Substitutions in a nanobody against a phage XkdN-like protein

The target was a phage XkdN-like protein from an unclassified Veillonella.

Target sequence: MAKVTLEQLLEKKLADGFKSVDVPVESLGGEITIVKQPLTTVIRLLDDSGADVTMSERMAQMAELIYTCVPLFKNKELQAKYECAEPYDVVFKVLDDNLGDIETIANAIFGLYGMDDGELLKK

Starting nanobody, numbered sequentially along the chain: QVQLQESGGGLVQPGGSLRLSCAASGSISRILLMGWYRQAPGKQREQVATIVLNGSAVYADSVKGRFTISRDNAKNTVYLQMNSLKPEDTAVYYCNAFYKAPSGWFDWSWGQGTQVTVSS

Backbone model:
């Protein structure tokens, strides 16, 4: 096995720092870019909801995750056009006719962390 | 549905160790991550340790270096190894799992909790 070089690590660091994917979104008729965030950020956005979380609270949690990972949704002009009370409201308002698109984007985000299959406890 | 069963809690002296277990059953093939939370009397539930599919783990700052989360896929079980225990670690420890329900939406499942008491 060849030794890892400094150049290999420098290239890896740059690639990891800019890791992103383009996701086709049916309701938008095109692709959006999602950008990998620190894992600790994603875990904190997913945690602490407790056992009594309502459906609307779970939907808000997913919207905040998507907002955090999708640069396009952070645009203030877009948020103003859709009259968002909270910044992450833009996610529901832009995609409000297709909850399947929210799921698609969330799955793509999880894929950046190797969570594509949803099989933490494989045989 | 994902069902979770914790075990391994108990009374231990400061500096001691315990290993908590969380056995998962049901729709376990859809679990995306599992973790441990704790709640001390009069405090809010806090994240302790989380493990994801690629084996990466995230720890609360207060437990880094002392606690280790791990998994045994053959037993469908996640563990929390707790070393160098302090009285501040006294709490009910809850296992949880985040999973993609068959409906296509994401959901959480929680265990019933196991008491850990660190006392001289």
């Amino acid at each position: 096995m060849a030794k890892v070089t400094l150049e290999q690590l420098l290239e890896k660091k740059l690639a990891d720092g800019f890791k992103s994917v383009d996701v086709p979104v049916e309701s938008l008729g095109g692709e959006i870019t999602i950008v990998k965030q620190p894992l600790t950020t994603v875990i904190r956005l997913l945690d602490d909801s407790g056992a009594d979380v309502t459906m609307s609270e779970r939907m808000a949690q997913m919207a905040e995750l998507i907002y955090t990972c999708v640069p396009l949704f952070k645009n203030k002009e877009l948020q103003a056009k859709y009259e968002c009370a909270e910044p992450y409201d833009v996610v529901f308002k832009v995609l409000d006719d297709n909850l399947g698109d929210i799921e698609t984007i969330a799955n793509a985000i999880f894929g950046l962390y190797g969570m594509d299959d949803g099989e933490l406890l494989k045989k | 549905q994902v069902q979770l069963q914790e075990s391994g809690g108990g009374l231990v002296q400061p500096g001691g160790s315990l290993r908590l277990s969380c056995a998962a059953s049901g729709s376990i093939s859809r679990i995306l991550l599992m973790g441990w939370y704790r709640q001390a009397p009069g405090k809010q539930r806090e994240q302790v340790a989380t493990i994801v599919l690629n084996g990466s783990a995230v720890y609360a700052d207060s437990v880094k270096g002392r606690f280790t989360i791990s998994r045994d896929n053959a037993k469908n079980t996640v563990y929390l190894q707790m070393n160098s225990l302090k009285p501040e670690d006294t709490a009910v420890y809850y296992c949880n799992a985040f999973y993609k329900a068959p409906s296509g939406w994401f959901d959480w499942s929680w265990g019933q909790g196991t008491q850990v008491t660190v006392s001289s």

All structures and outcomes described here were computed predictions, and none was checked by experiment.

The first trial made the substitution V52D in the nanobody's CDR2. According to the prediction, the variant bound far worse than the starting design, which remained the baseline. V52 had rested against the target's M115, while the aspartate variant could not be placed reliably. Putting a charge beside a greasy methionine probably cost too much.

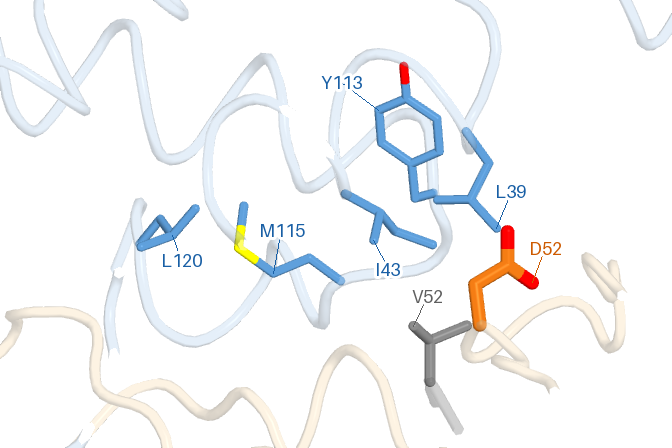
V52D, with the old side chain in gray, the new one in orange, and target residues including I43, Y113 and M115 in blue. In every panel, a dashed line is a polar contact in that particular model; some don't hold up in repeat predictions, and the text doesn't count them.

In trial 2, W108F in CDR3 raised predicted affinity and became the baseline. The tryptophan had touched the target's L46, whereas the phenylalanine lay against its D48 and R58. Binder L33 also reached target M115, and binder W105 reached target E103. The smaller ring may have let the surrounding loops settle closer.

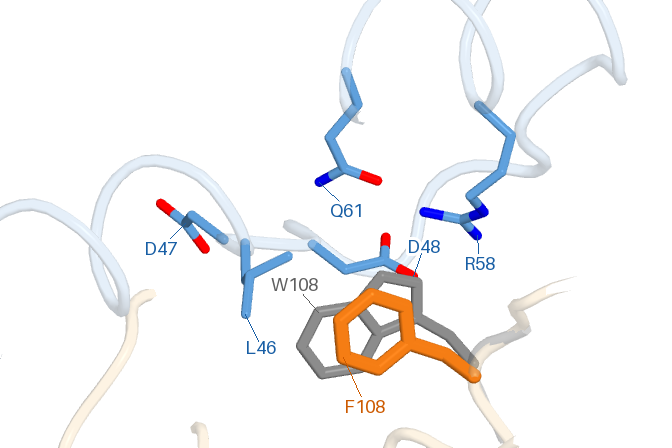
W108F beside target L46, D48 and R58.

Trial 3 put S29Y into CDR1, and modelled binding was about flat, so the baseline stayed. The serine's backbone had hydrogen-bonded to that of target L121, but the tyrosine found no lasting partner. Binder Q47 gained target D47 while binder W105 lost target E103, and these changes may have balanced out.

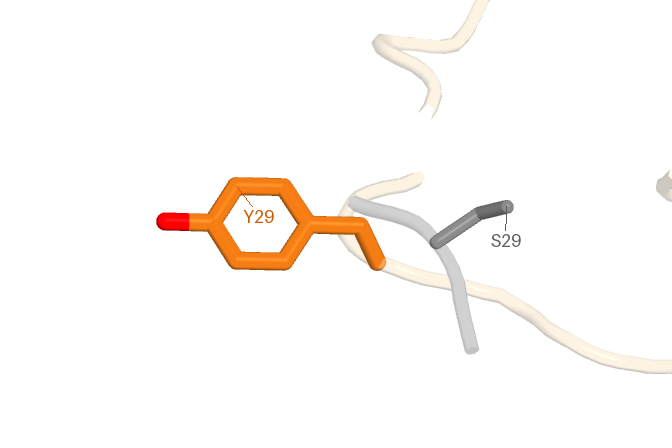
S29Y, with no target residue near enough to be drawn.

Trial 4 combined I31F, L33I, F106S and F108L. This was probably a much weaker binder than the baseline, and it was dropped without yielding a dependable structure. Binder F106 had sat among the target's M62, E103, A106 and F110, a largely nonpolar patch that serine could hardly cover. That loss was a plausible cause, though it could not be separated from the other substitutions.

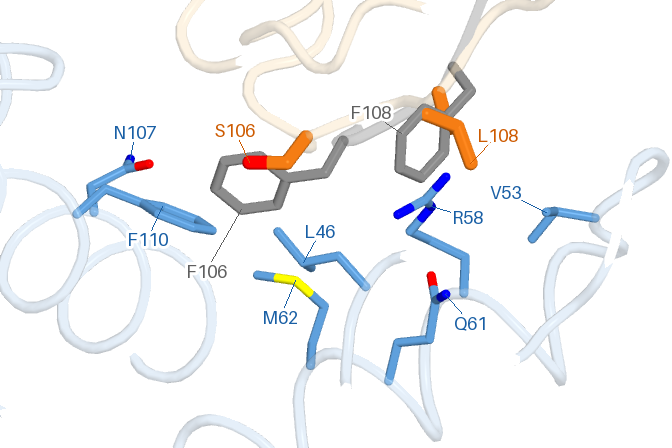
F106S and F108L near target L46, R58, M62 and F110.

The variant in trial 5, carrying S29Y, L33T, T50F and F108P, behaved in the model as a severely compromised binder and was discarded. No convincing complex emerged. In the baseline, binder L33 had met target M115, and binder T50 had met target I43. A bulky ring at position 50 might have crowded that contact, or proline at 108 might have distorted CDR3.

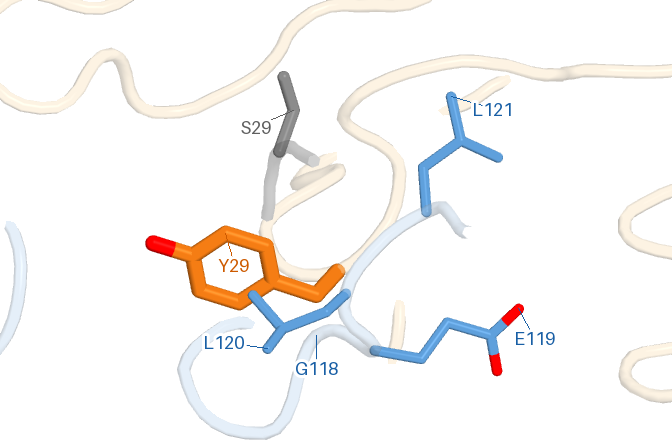
S29Y near target G118, L120 and L121, with the variant laid onto the earlier design's pose.

In trial 6, the variant with V52A, F98L, W105F and F108W showed far poorer predicted binding, leaving the baseline unchanged. All four positions had touched the target, with binder F98 spanning target L46, M62 and F110. The set shrank three side chains and undid the substitution from trial 2, but its placement was too uncertain to show what had given way.

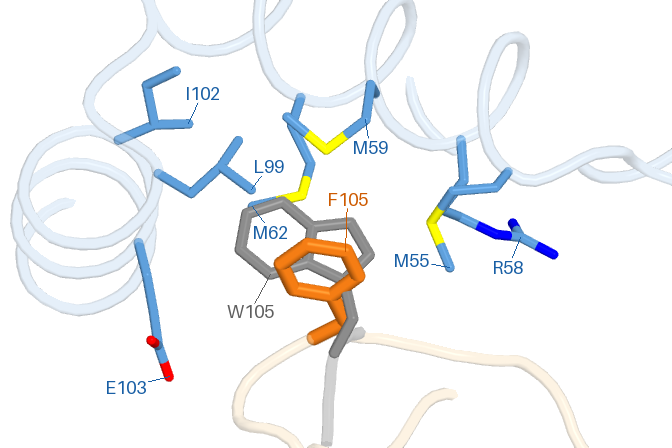
W105F among target M55, M62, L99 and I102.

Trial 7 tested R30N in CDR1, which was predicted to bind worse than the baseline and was not kept. The arginine had hydrogen-bonded to the backbone of target D116, while the asparagine made a backbone bond to target G118. Binder I31 and M34 gained contacts around target L120, and binder W105 lost target E103. The new contacts apparently did not compensate, perhaps because a positive charge suited this acidic stretch.

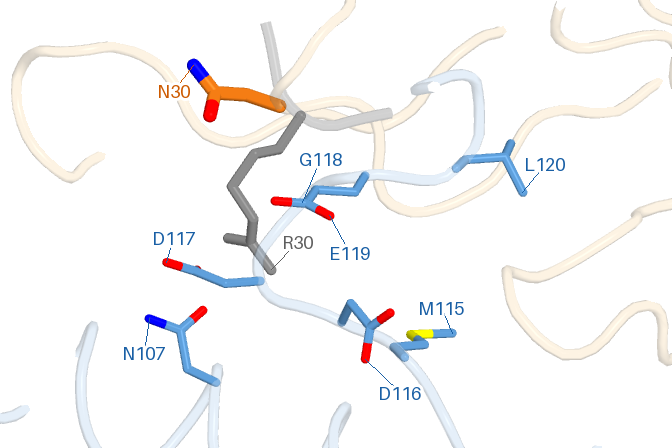
R30N near target D116, D117 and G118.

In trial 8, W105F on its own raised computed affinity and joined W108F in the baseline. The phenylalanine kept the tryptophan's contacts with target M55, R58, M62, L99 and I102, and exchanged the target's E103 for its M59. A compact, wholly nonpolar ring seemed to suit this methionine-rich pocket. The accompanying substitutions in trial 6 had evidently hidden the benefit.

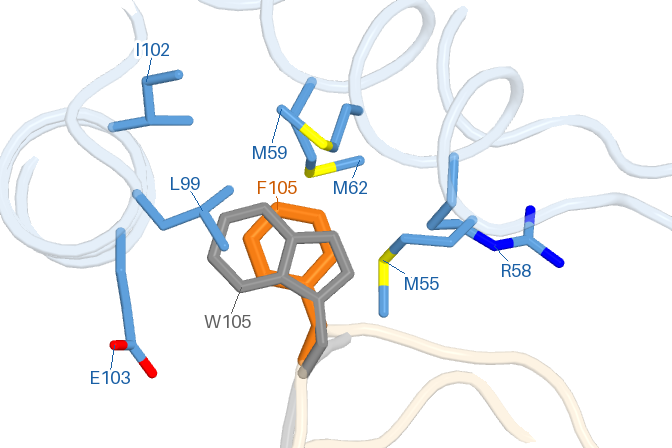
W105F among target M55, M59, M62 and L99.

Trial 9 introduced I31N in CDR1, and predicted binding went sharply down, so the baseline held. The isoleucine had leaned on target L121, whereas the asparagine only grazed target L120. Binder V2, I28 and S29 also lost their hold on those two leucines. In this setting, the polar side chain may have unsettled the whole loop, with nothing gained in return.

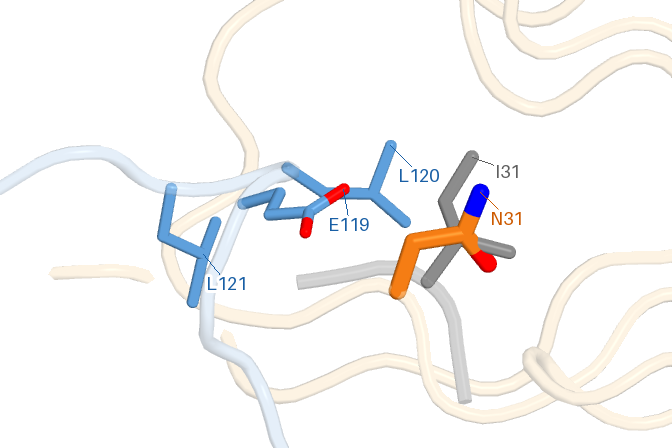
I31N near target E119, L120 and L121.

The L53F variant of trial 10 was predicted to be about as good a binder as the baseline and was not adopted. The CDR2 leucine had touched target D117, and the ring extended this to target G118. Binder V58 also reached target I43, and binder W110 hydrogen-bonded to target D48. The contacts did not explain why these additions brought no gain.

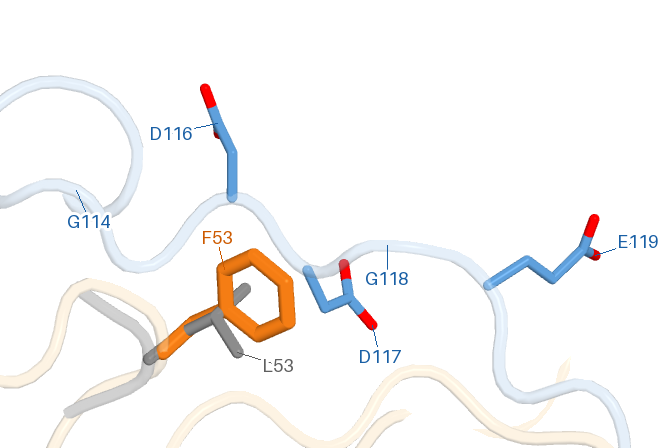
L53F beside target D116, D117 and G118.

Trial 11 brought together G26S, S29N, N54F and F108K. The variant behaved in the model as a much poorer binder, with no trustworthy position on the target, and was set aside. Binder N54 had hydrogen-bonded to the backbone of target Y113, which a phenylalanine side chain could not do. Lysine at 108 would also have put a positive charge near target L46 and R58. Either could have contributed.

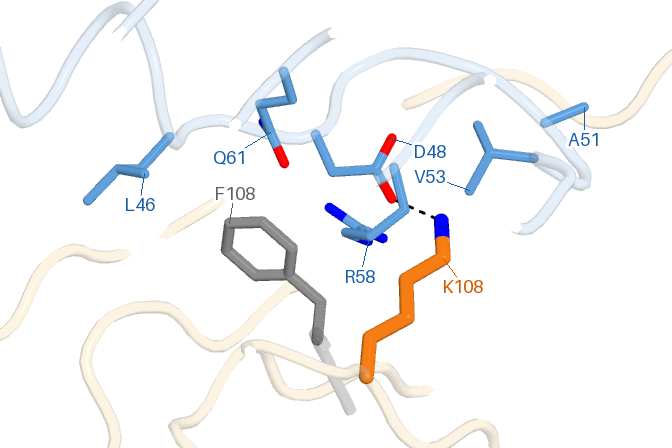
F108K near target L46, D48 and R58.

In trial 12, the variant with R30S, L32K, F105W and F108W showed poorer predicted binding and was not carried forward. Binder S30 lost the arginine's contacts with target N107 and L120, and binder V2, I28 and S29 let go of the target's tail. Binder K32 still lay against target F110 and M115, as the leucine had. Both restored tryptophans lacked the contact with target R58, and the earlier single substitutions suggested that they accounted for part of the decline.

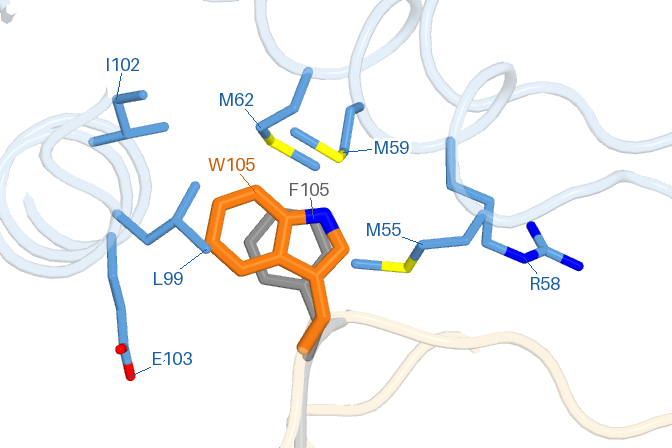
F105W among target M55, R58, M59 and M62.

Trial 13 made G26R, R30T, T50S and F98G. According to the prediction, this variant bound far worse, and the baseline stood. Its bound arrangement could not be established. Glycine at 98 removed the ring that had bridged target L46, M62 and F110, probably leaving a gap, although the other three substitutions could have shared the blame.

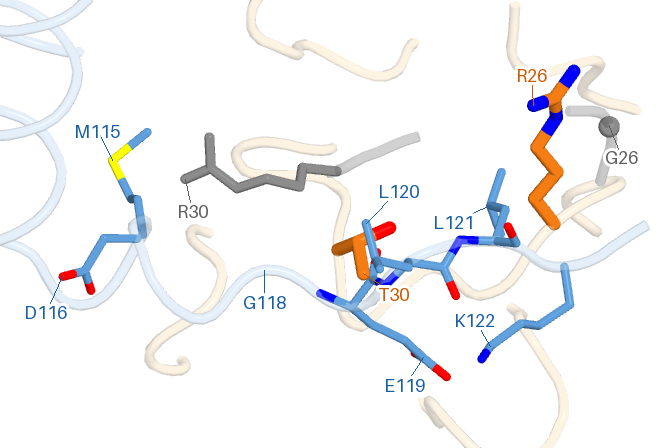
R30T and G26R near target D116, E119 and L121, with the variant laid onto the earlier design's pose.

In trial 14, I31P, L32K, M34F and L53F together raised predicted affinity, and all four entered the baseline. Binder K32 kept the leucine's contacts with target F110 and M115 and added a salt bridge to target D116, a natural role for a carbon chain with a charged tip. Binder F53 spread across target M115, D116 and D117, and binder R30 formed a salt bridge with target D117.

Neither P31 nor F34 of the binder touched the target consistently, and the contacts with target L120 and L121 disappeared. CDR1 seemed to have traded those leucines for the two aspartates. No single substitution could take the credit, since L53F alone had been neutral and L32K had appeared in a losing combination.

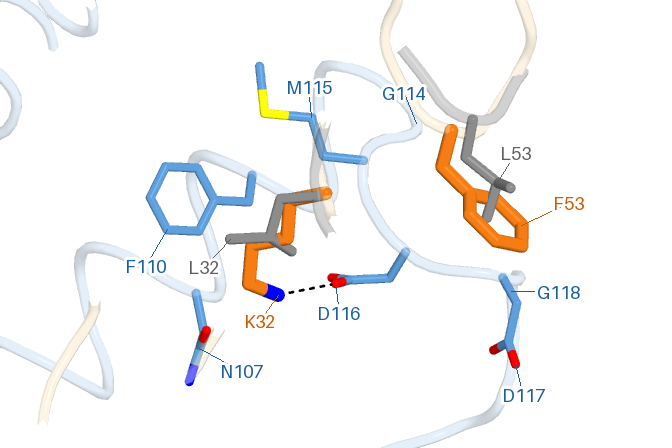
L53F and L32K near target F110, M115, D116 and D117.

Trial 15 applied P31A, K32L, F53G and F108G, and modelled binding fell far below the baseline, which was retained. The nanobody shifted, and the salt bridges to target D116 and D117 vanished. Binder G53 only brushed target G114 and M115, and binder G108 hardly reached target R58. Contacts with target L120 and L121 returned, but apparently could not make up for the missing rings and charge pairs.

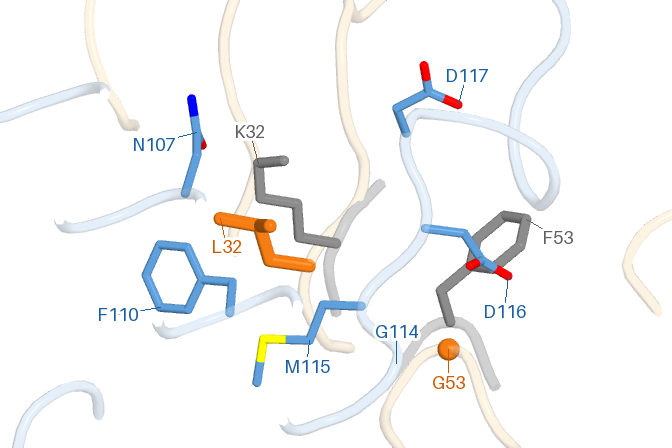
K32L and F53G near target F110, M115, D116 and D117.

The F106Y variant of trial 16 was predicted to be a weaker binder than the baseline and was not kept. The tyrosine preserved most of the ring's contacts and added hydrogen bonds to target N107 and the backbone of target E103. However, binder L33 and F108 both lost target L46, and binder R30 no longer pressed against target D117. Making room for the hydroxyl may have loosened the fit elsewhere.

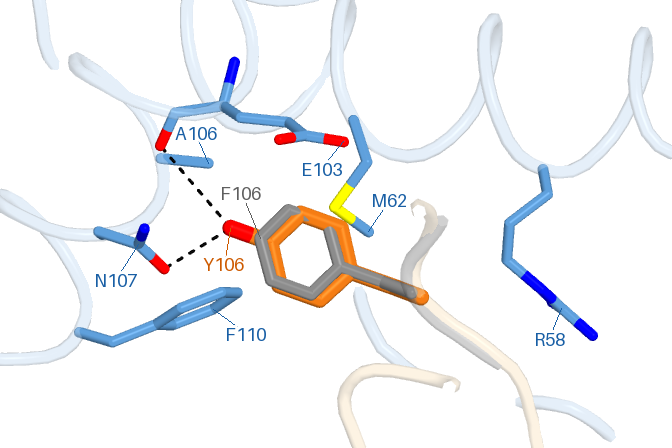
F106Y among target M62, E103, N107 and F110.

The best design overall came from trial 14 and carried I31P, L32K, M34F, L53F, W105F and W108F. It was predicted to bind far better than the starting nanobody, with moderate confidence in the modelled interface.

Final sequence: QVQLQESGGGLVQPGGSLRLSCAASGSISRPKLFGWYRQAPGKQREQVATIVFNGSAVYADSVKGRFTISRDNAKNTVYLQMNSLKPEDTAVYYCNAFYKAPSGFFDFSWGQGTQVTVSS

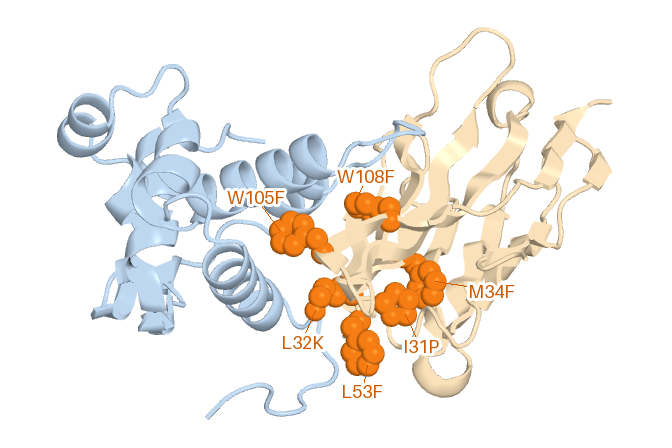
The final complex, with the target in pale blue, the binder in pale orange, and side chains that differ from the start as orange spheres.

The predictions favored an aromatic CDR3 against the target's helices. Binder F98 and F106 shared target M62 and F110, binder F105 filled the methionine-rich pocket, and binder F108 lay against target L46, D48 and R58. Phenylalanine did better than tryptophan at 105 and 108, and better than tyrosine at 106. Salt bridges from binder K100 to target E103 and from binder D107 to target R58 flanked these rings, though neither was tested.

Along the target's M115 to D117 loop, the predictions favored nonpolar side chains at binder positions 52 and 53, arginine at 30 and, at least alongside the other trial 14 substitutions, lysine at 32. They argued against aspartate at 52 and asparagine at 30 or 31, and every combination that replaced a CDR3 ring with a nonaromatic residue was expected to bind far more weakly.